# An antibody Fv against an EfeO-type cupredoxin-like domain

The starting design was an antibody Fv, modelled against a loop-rich surface of an EfeO-type cupredoxin-like domain-containing protein.

Target: MRTRPIALLLTFGLLLAGPVQTVNAGPASHTVTIDGTQYAPQELTIKAGDTVVWVNQDPFPHTVTARTGGFDSKSIAAGKSWKYKATKRGNFPYVCSFHPTMKGTLRVQ

Starting Fv: VH: EVQLVQSGAEVKKPGESLKISCKGSGYSLDDYTIAWVRQMPGKGLEWMGMIIVSLSSPRYSPSFQGQVTISADKSITTAYLQWSSLKASDTAMYYCARISFDFDSFSNYWGQGTLVTVSS VL: DIVMTQTPLSSPVTLGQPASISCRSSQSLLNGFGQTGLSWLQQRPGQPPRLLIYKASDRHSGVPDRFSGSGAGTDFTLKISRVEAEDVGVYYCMQMFTIPLTFGGGTKVEIK

A model of the two together, with the target as the first chain:
Amino acid sequence: MRTRPIALLLTFGLLLAGPVQTVNAGPASHTVTIDGTQYAPQELTIKAGDTVVWVNQDPFPHTVTARTGGFDSKSIAAGKSWKYKATKRGNFPYVCSFHPTMKGTLRVQ
Amino acid sequence: EVQLVQSGAEVKKPGESLKISCKGSGYSLDDYTIAWVRQMPGKGLEWMGMIIVSLSSPRYSPSFQGQVTISADKSITTAYLQWSSLKASDTAMYYCARISFDFDSFSNYWGQGTLVTVSS
Amino acid sequence: DIVMTQTPLSSPVTLGQPASISCRSSQSLLNGFGQTGLSWLQQRPGQPPRLLIYKASDRHSGVPDRFSGSGAGTDFTLKISRVEAEDVGVYYCMQMFTIPLTFGGGTKVEIK
């Protein structure tokens, strides 16, 4: 085996300059906080393949239930979370089934 | 079965601090909260607030926000209600309650109460 | 905040006769699963409150069947079919739909 690592230093420099891609090249993870019977942020735009985590910081259980039937977390107990990998593009309004006036929107681009 | 045992009665002077406790036993570790309820002499029940024990995260009634501190030590299944400076108007019976919001196994258990008397 | 209005304030009842207690909420307590976040509590003299009824109509374990709850939406009723001496006390409705949790003003049931 040859022990010359010199080309590696030059390729690191070129790799940093070569990728036009930004830090968003891979899948991202997003957090929605549930507190005070609200989703924060109420509207979230993500890319297909990204993950969203809903964290319930309320004493009541909540759900993340798509009106069109695309996803349903079922009950997210107080202090628990629900993780969803969004693969289908579209606009997905959702509600809490325990609190029907509690609304959010997930946009998947 | 679920039991909530509160600390004993307190007689205090205005301006003194106080911390009362609510110790739970015999319960399942589901999602649970401990609520504090005030009952002034001859009056009804008032919800003061609650704590989500798993998060150590209190929520307060607007009427009690900034007036008391609710905390918990989940390692000994105990919740606390605390005043930094008592007033004569704090004279009341204080109850803790373990509340489940899971309607499939709904429960609502109450402690025996702690009488707090604040007299000048 | 959800305001709970309870009537009557006092219900003197002849032993063995029925009692009826009304509770009204300022907004619906019905969730999207069809469940109603209303509980009835009993407080006997010198005792802590205890749960009688949850989900407007479901009796808690160990509660005698002379206690029944009814109603949906905003108007609720607790009935005691035959009042016994041990039923003396103050009865509260409590909404469990949202925080802050709120109580009715209470109804004192007493034997006349």

All structures and binding effects described here were predictions, and none was an experimental finding. Binder residues carry HC or LC for heavy or light chain, numbered sequentially along each; unprefixed residues belong to the target.

The Fv closed around target P59 and F60 with HC M50, HC I52, HC F101 and LC I99. On one side, HC R59 formed a salt bridge with D35 and a hydrogen bond to the Q57 backbone, while HC L55 lay against G79. On the other, CDR-L1 and CDR-L3 held the target loop from S97 to H99 through side-chain packing and backbone hydrogen bonds. Each candidate was made from the best design at that point, the parent sequence.

## 1. LC G32->P/LC I99->V

LC G32 in CDR-L1 shared a main-chain hydrogen bond with target S97, and LC I99 in CDR-L3 rested on P59 and F60. In predicted binding, the pair was a large regression from the parent sequence. No reliable pose emerged. Proline lacks an amide hydrogen and restricts the backbone, so it may have disrupted the S97 pairing, although the smaller valine could also have contributed.

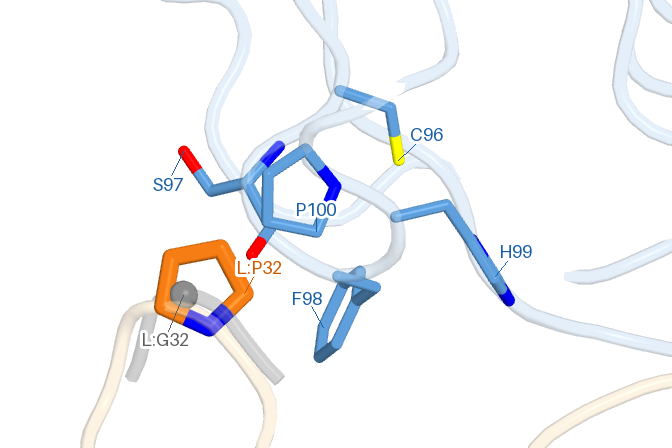
LC G32->P overlaid on the parent's pose beside target C96 to P100, with the old residue gray, the new one orange and the target blue. In every panel, a dashed line is a polar contact in that particular model; only those that persist from model to model count as bonds in the text.

## 2. LC F97->Y/LC T98->I

In CDR-L3, LC F97 leaned on target H99 and hydrogen-bonded to it through the backbone, while LC T98 grazed T37 and F60. The variant was expected to bind more strongly and became the parent sequence. LC Y97 kept both interactions, and LC I98 brushed F60 and H99. Such similar contacts did not explain the gain or assign it to either mutation.

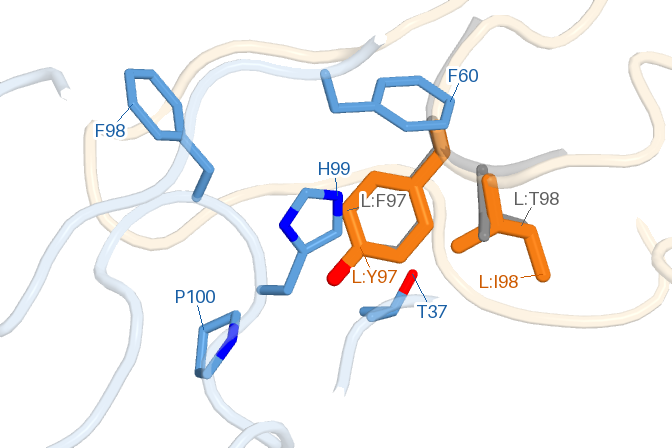
LC F97->Y/LC T98->I with target T37, F60 and H99.

## 3. LC N31->D

LC N31 in CDR-L1 sat against target F98. Relative to the parent sequence, aspartate made the Fv a poorer predicted binder. The F98 contact survived, so the likely cost was chemical: a charged group of nearly the same shape is harder to strip of water beside an aromatic ring.

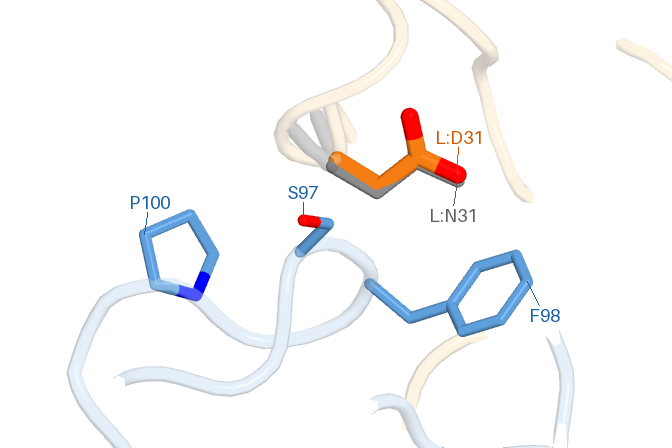
LC N31->D with target S97, F98 and P100.

## 4. HC L55->T/LC Y97->I

HC L55 in CDR-H2 contacted target Q57 and G79, and LC Y97 held H99. Together the mutations appeared to impair modelled binding. HC T55 scarcely reached G79, and LC I97 lost both H99 interactions, only skimming F60. HC I52 gained contact with A78 and LC G32 a backbone bond to F98, apparently too little compensation. Either smaller side chain could have been responsible.

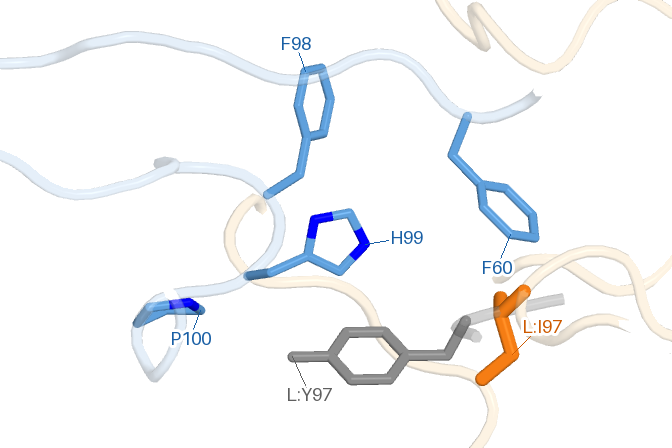
LC Y97->I with target F60, F98 and H99.

## 5. LC F33->I

The ring of LC F33 in CDR-L1 covered target S97 and F98. Isoleucine was a step back from the parent sequence in computed binding. It retained F98 but gave up S97, although LC G32 added a backbone bond to F98. A shorter, branched side chain probably covered this loop less well than a flat ring.

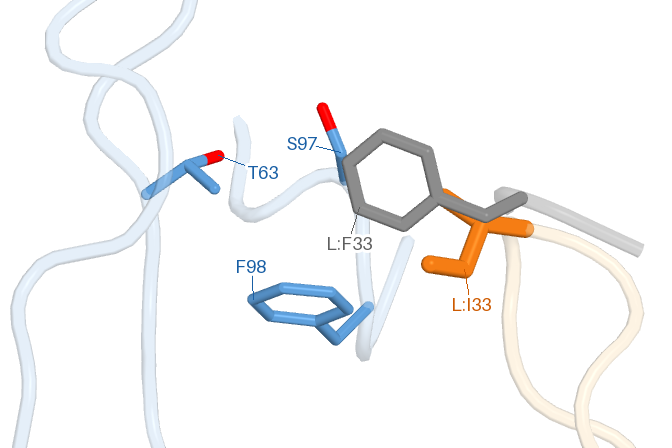
LC F33->I with target T63, S97 and F98.

## 6. LC F33->Y

This candidate added a hydroxyl to the same ring over S97 and F98. Its binding was predicted to be on par with the parent sequence, which was retained. Tyrosine preserved both contacts, and HC F101 picked up P61. Set beside the isoleucine result, this suggested that the ring mattered and the hydroxyl added little.

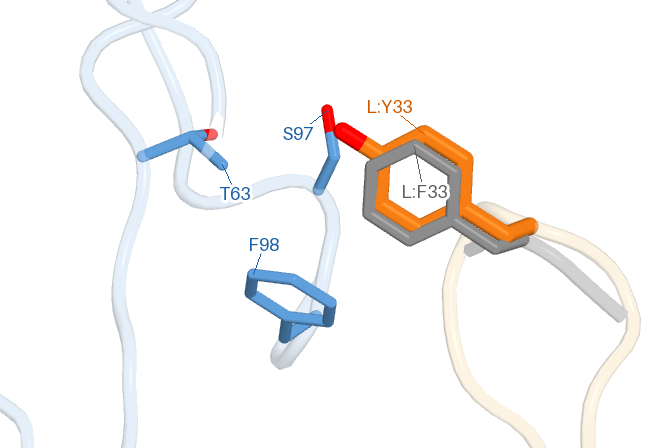
LC F33->Y with target T63, S97 and F98.

## 7. LC I99->Y

LC I99 lay on the central target pair, P59 and F60. Relative to the parent sequence, tyrosine gave a roughly equivalent predicted binder and was not kept. It touched the same pair, while HC F101 traded P59 for P61, HC R59 met P59, and HC I52 reached A78. The site seemed to accommodate a larger residue without profiting from it.

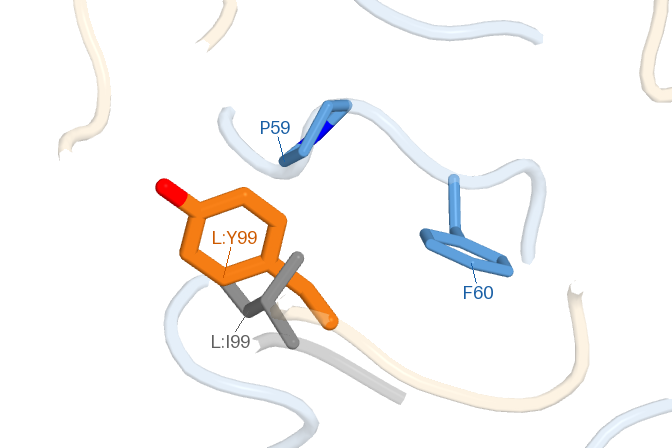
LC I99->Y with target P59 and F60.

## 8. HC D31->E/LC G32->I

HC D31 in CDR-H1 only just reached target K80, and LC G32 made its backbone bond with S97. The mutations appeared to have little effect on computed binding, so the parent sequence stood. HC E31 stayed marginal, while LC I32 kept the bond and added packing against S97 and P100. Glycine therefore seemed dispensable here, though the added contacts brought the pair no net gain.

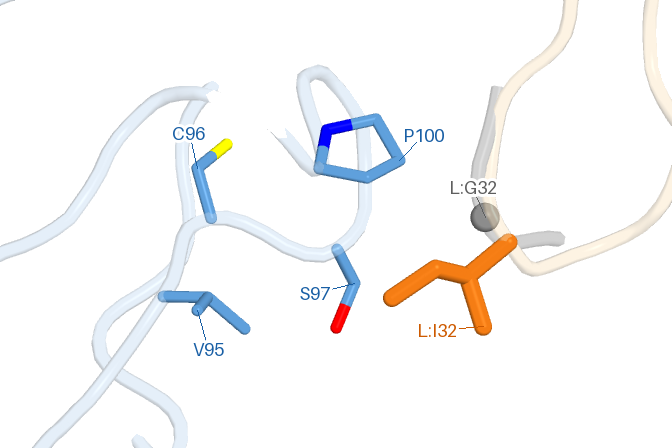
LC G32->I with target V95, C96, S97 and P100.

## 9. HC F101->W

HC F101 in CDR-H3 pressed against target P59 and F60. Tryptophan marked a regression in predicted binding. It kept both contacts and extended to P61, so lost contacts were no explanation. Perhaps the larger indole fitted this proline-rich loop less comfortably.

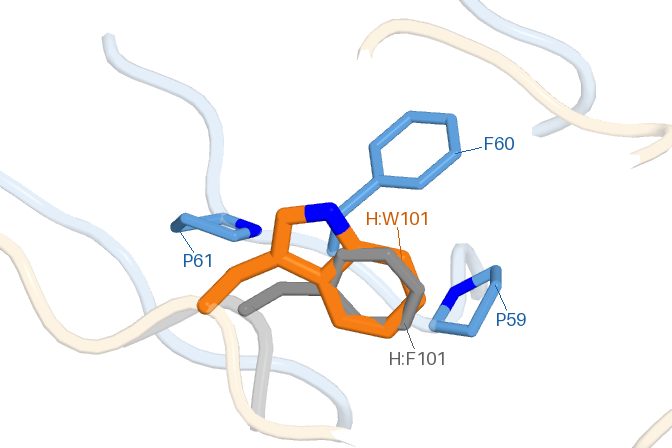
HC F101->W with target P59, F60 and P61.

## 10. HC F101->L/LC F33->L

These phenylalanines served separate target loops, HC F101 at P59 and F60, and LC F33 at S97 and F98. The double-leucine variant was expected to bind more weakly than the parent sequence. Both leucines kept those partners, and HC R59 gained contact with P59. Aliphatic side chains may have offered less complementary surfaces than the rings, but the two effects could not be separated.

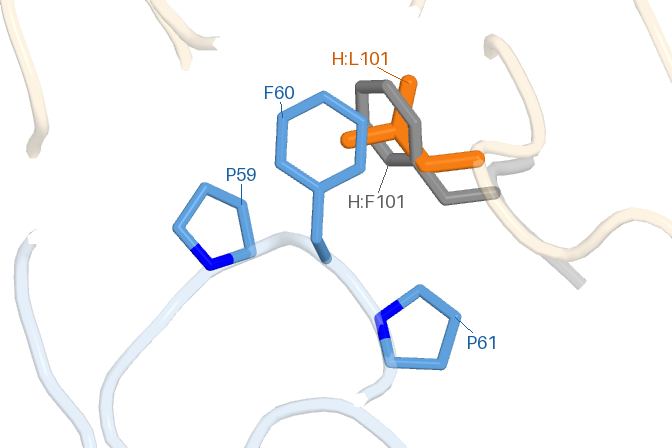
HC F101->L with target P59, F60 and P61.

## 11. HC S54->I

HC S54 in CDR-H2 sat at the rim, in glancing contact with target A78 and G79. Relative to the parent sequence, isoleucine made a better predicted binder, and it was carried forward. It still touched those residues only lightly, now along with K80. A little extra nonpolar burial or a steadier loop was possible, but the contacts gave no clear reason.

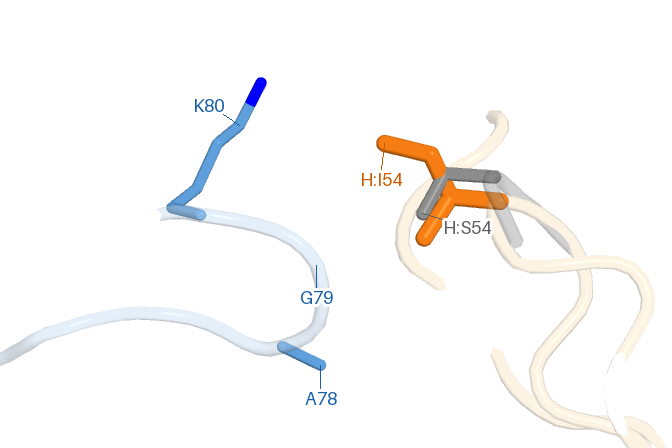
HC S54->I with target A78, G79 and K80.

## 12. HC T33->F

HC T33 in CDR-H1 lay just within reach of target P59. Phenylalanine appeared to impair modelled binding severely. The ring made no consistent contact with the target. There was probably too little room for it near the residues surrounding P59, whose arrangement it may have disturbed.

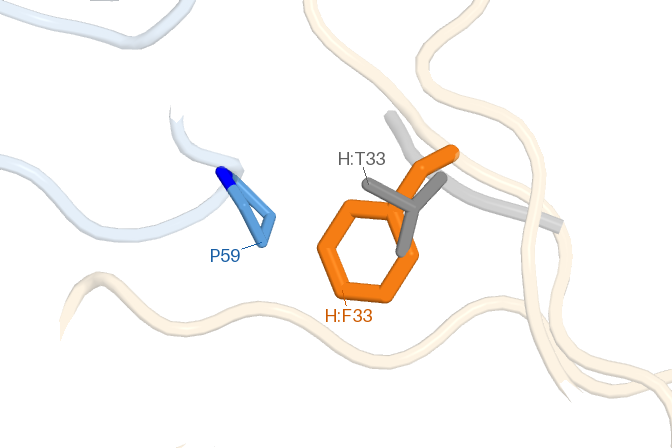
HC T33->F with target P59.

## 13. LC G32->S/LC I99->L

LC G32 held target S97 through the backbone alone, and LC I99 contacted P59 and F60. In predicted binding, this candidate improved on the parent sequence and replaced it. LC S32 kept the main-chain bond, nestled against S97 and added a side-chain hydrogen bond to its backbone. LC L99 kept the same partners. The new hydrogen bond was a plausible cause, but neither mutation was tested alone.

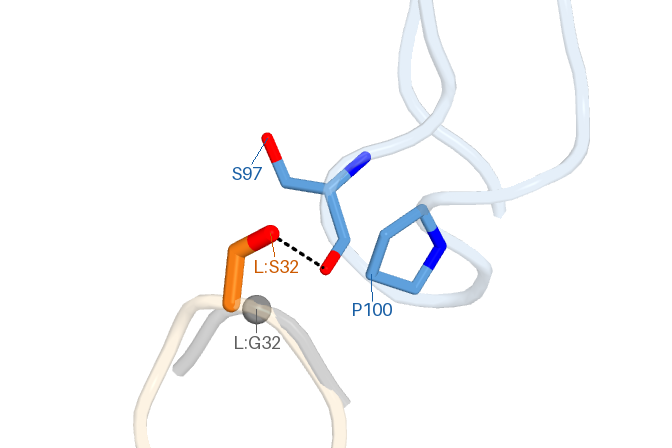
LC G32->S with target S97 and P100.

## 14. HC S57->K/HC F101->W

HC S57 in CDR-H2 had no persistent target contact, whereas HC F101 lay on P59 and F60. The variant was predicted to bind more weakly than the parent sequence. HC K57 formed a salt bridge with D35 and a hydrogen bond with Q57, and HC R59 gained a salt bridge with D58, but HC W101 lost P59. Since tryptophan alone had been unfavorable, it likely outweighed any benefit from the new polar contacts.

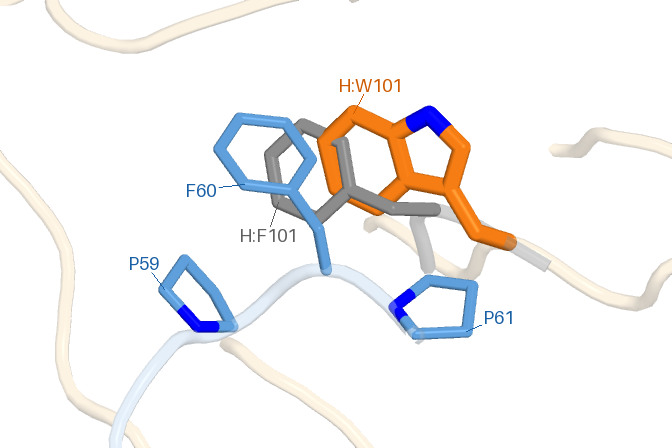
HC F101->W with target P59, F60 and P61.

## The best design

Candidate 13 was the best overall, with predicted binding far better than the start. It carried HC S54->I/LC G32->S/LC F97->Y/LC T98->I/LC I99->L, and its interface was modelled with confidence.

Final Fv: VH: EVQLVQSGAEVKKPGESLKISCKGSGYSLDDYTIAWVRQMPGKGLEWMGMIIVILSSPRYSPSFQGQVTISADKSITTAYLQWSSLKASDTAMYYCARISFDFDSFSNYWGQGTLVTVSS VL: DIVMTQTPLSSPVTLGQPASISCRSSQSLLNSFGQTGLSWLQQRPGQPPRLLIYKASDRHSGVPDRFSGSGAGTDFTLKISRVEAEDVGVYYCMQMYILPLTFGGGTKVEIK

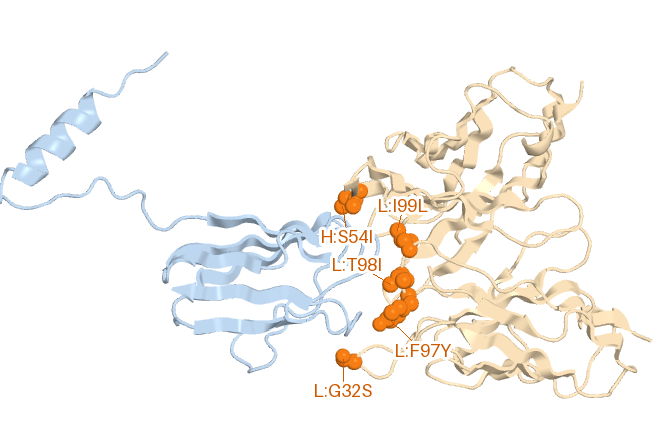
The final complex, with the target pale blue, the binder pale orange and side chains that differ from the start as orange spheres.

## What this target wanted

The predictions favored a fitted, largely hydrophobic enclosure for target P59 and F60, built from HC T33, HC M50, HC I52, HC F101 and LC L99. Phenylalanine was the best residue tried at HC 101, whereas LC 99 tolerated different bulky side chains. Alongside, HC L55 covered Q57 and G79, isoleucine was preferred at HC 54, and HC R59, never varied, supplied a positive charge opposite D35.

Along target S97 to H99, they favored neutral asparagine at LC 31, aromatic rings at LC 33 and LC 97, and a residue at LC 32 that preserved the backbone bond to S97. LC S32 with LC L99, and LC Y97 with LC I98, were supported only as pairs.

The changes to avoid were larger rings at HC 33 or HC 101, a negative charge at LC 31, aliphatic replacements for the contacting aromatics, and probably proline at LC 32. Added contacts alone were a poor guide to predicted binding.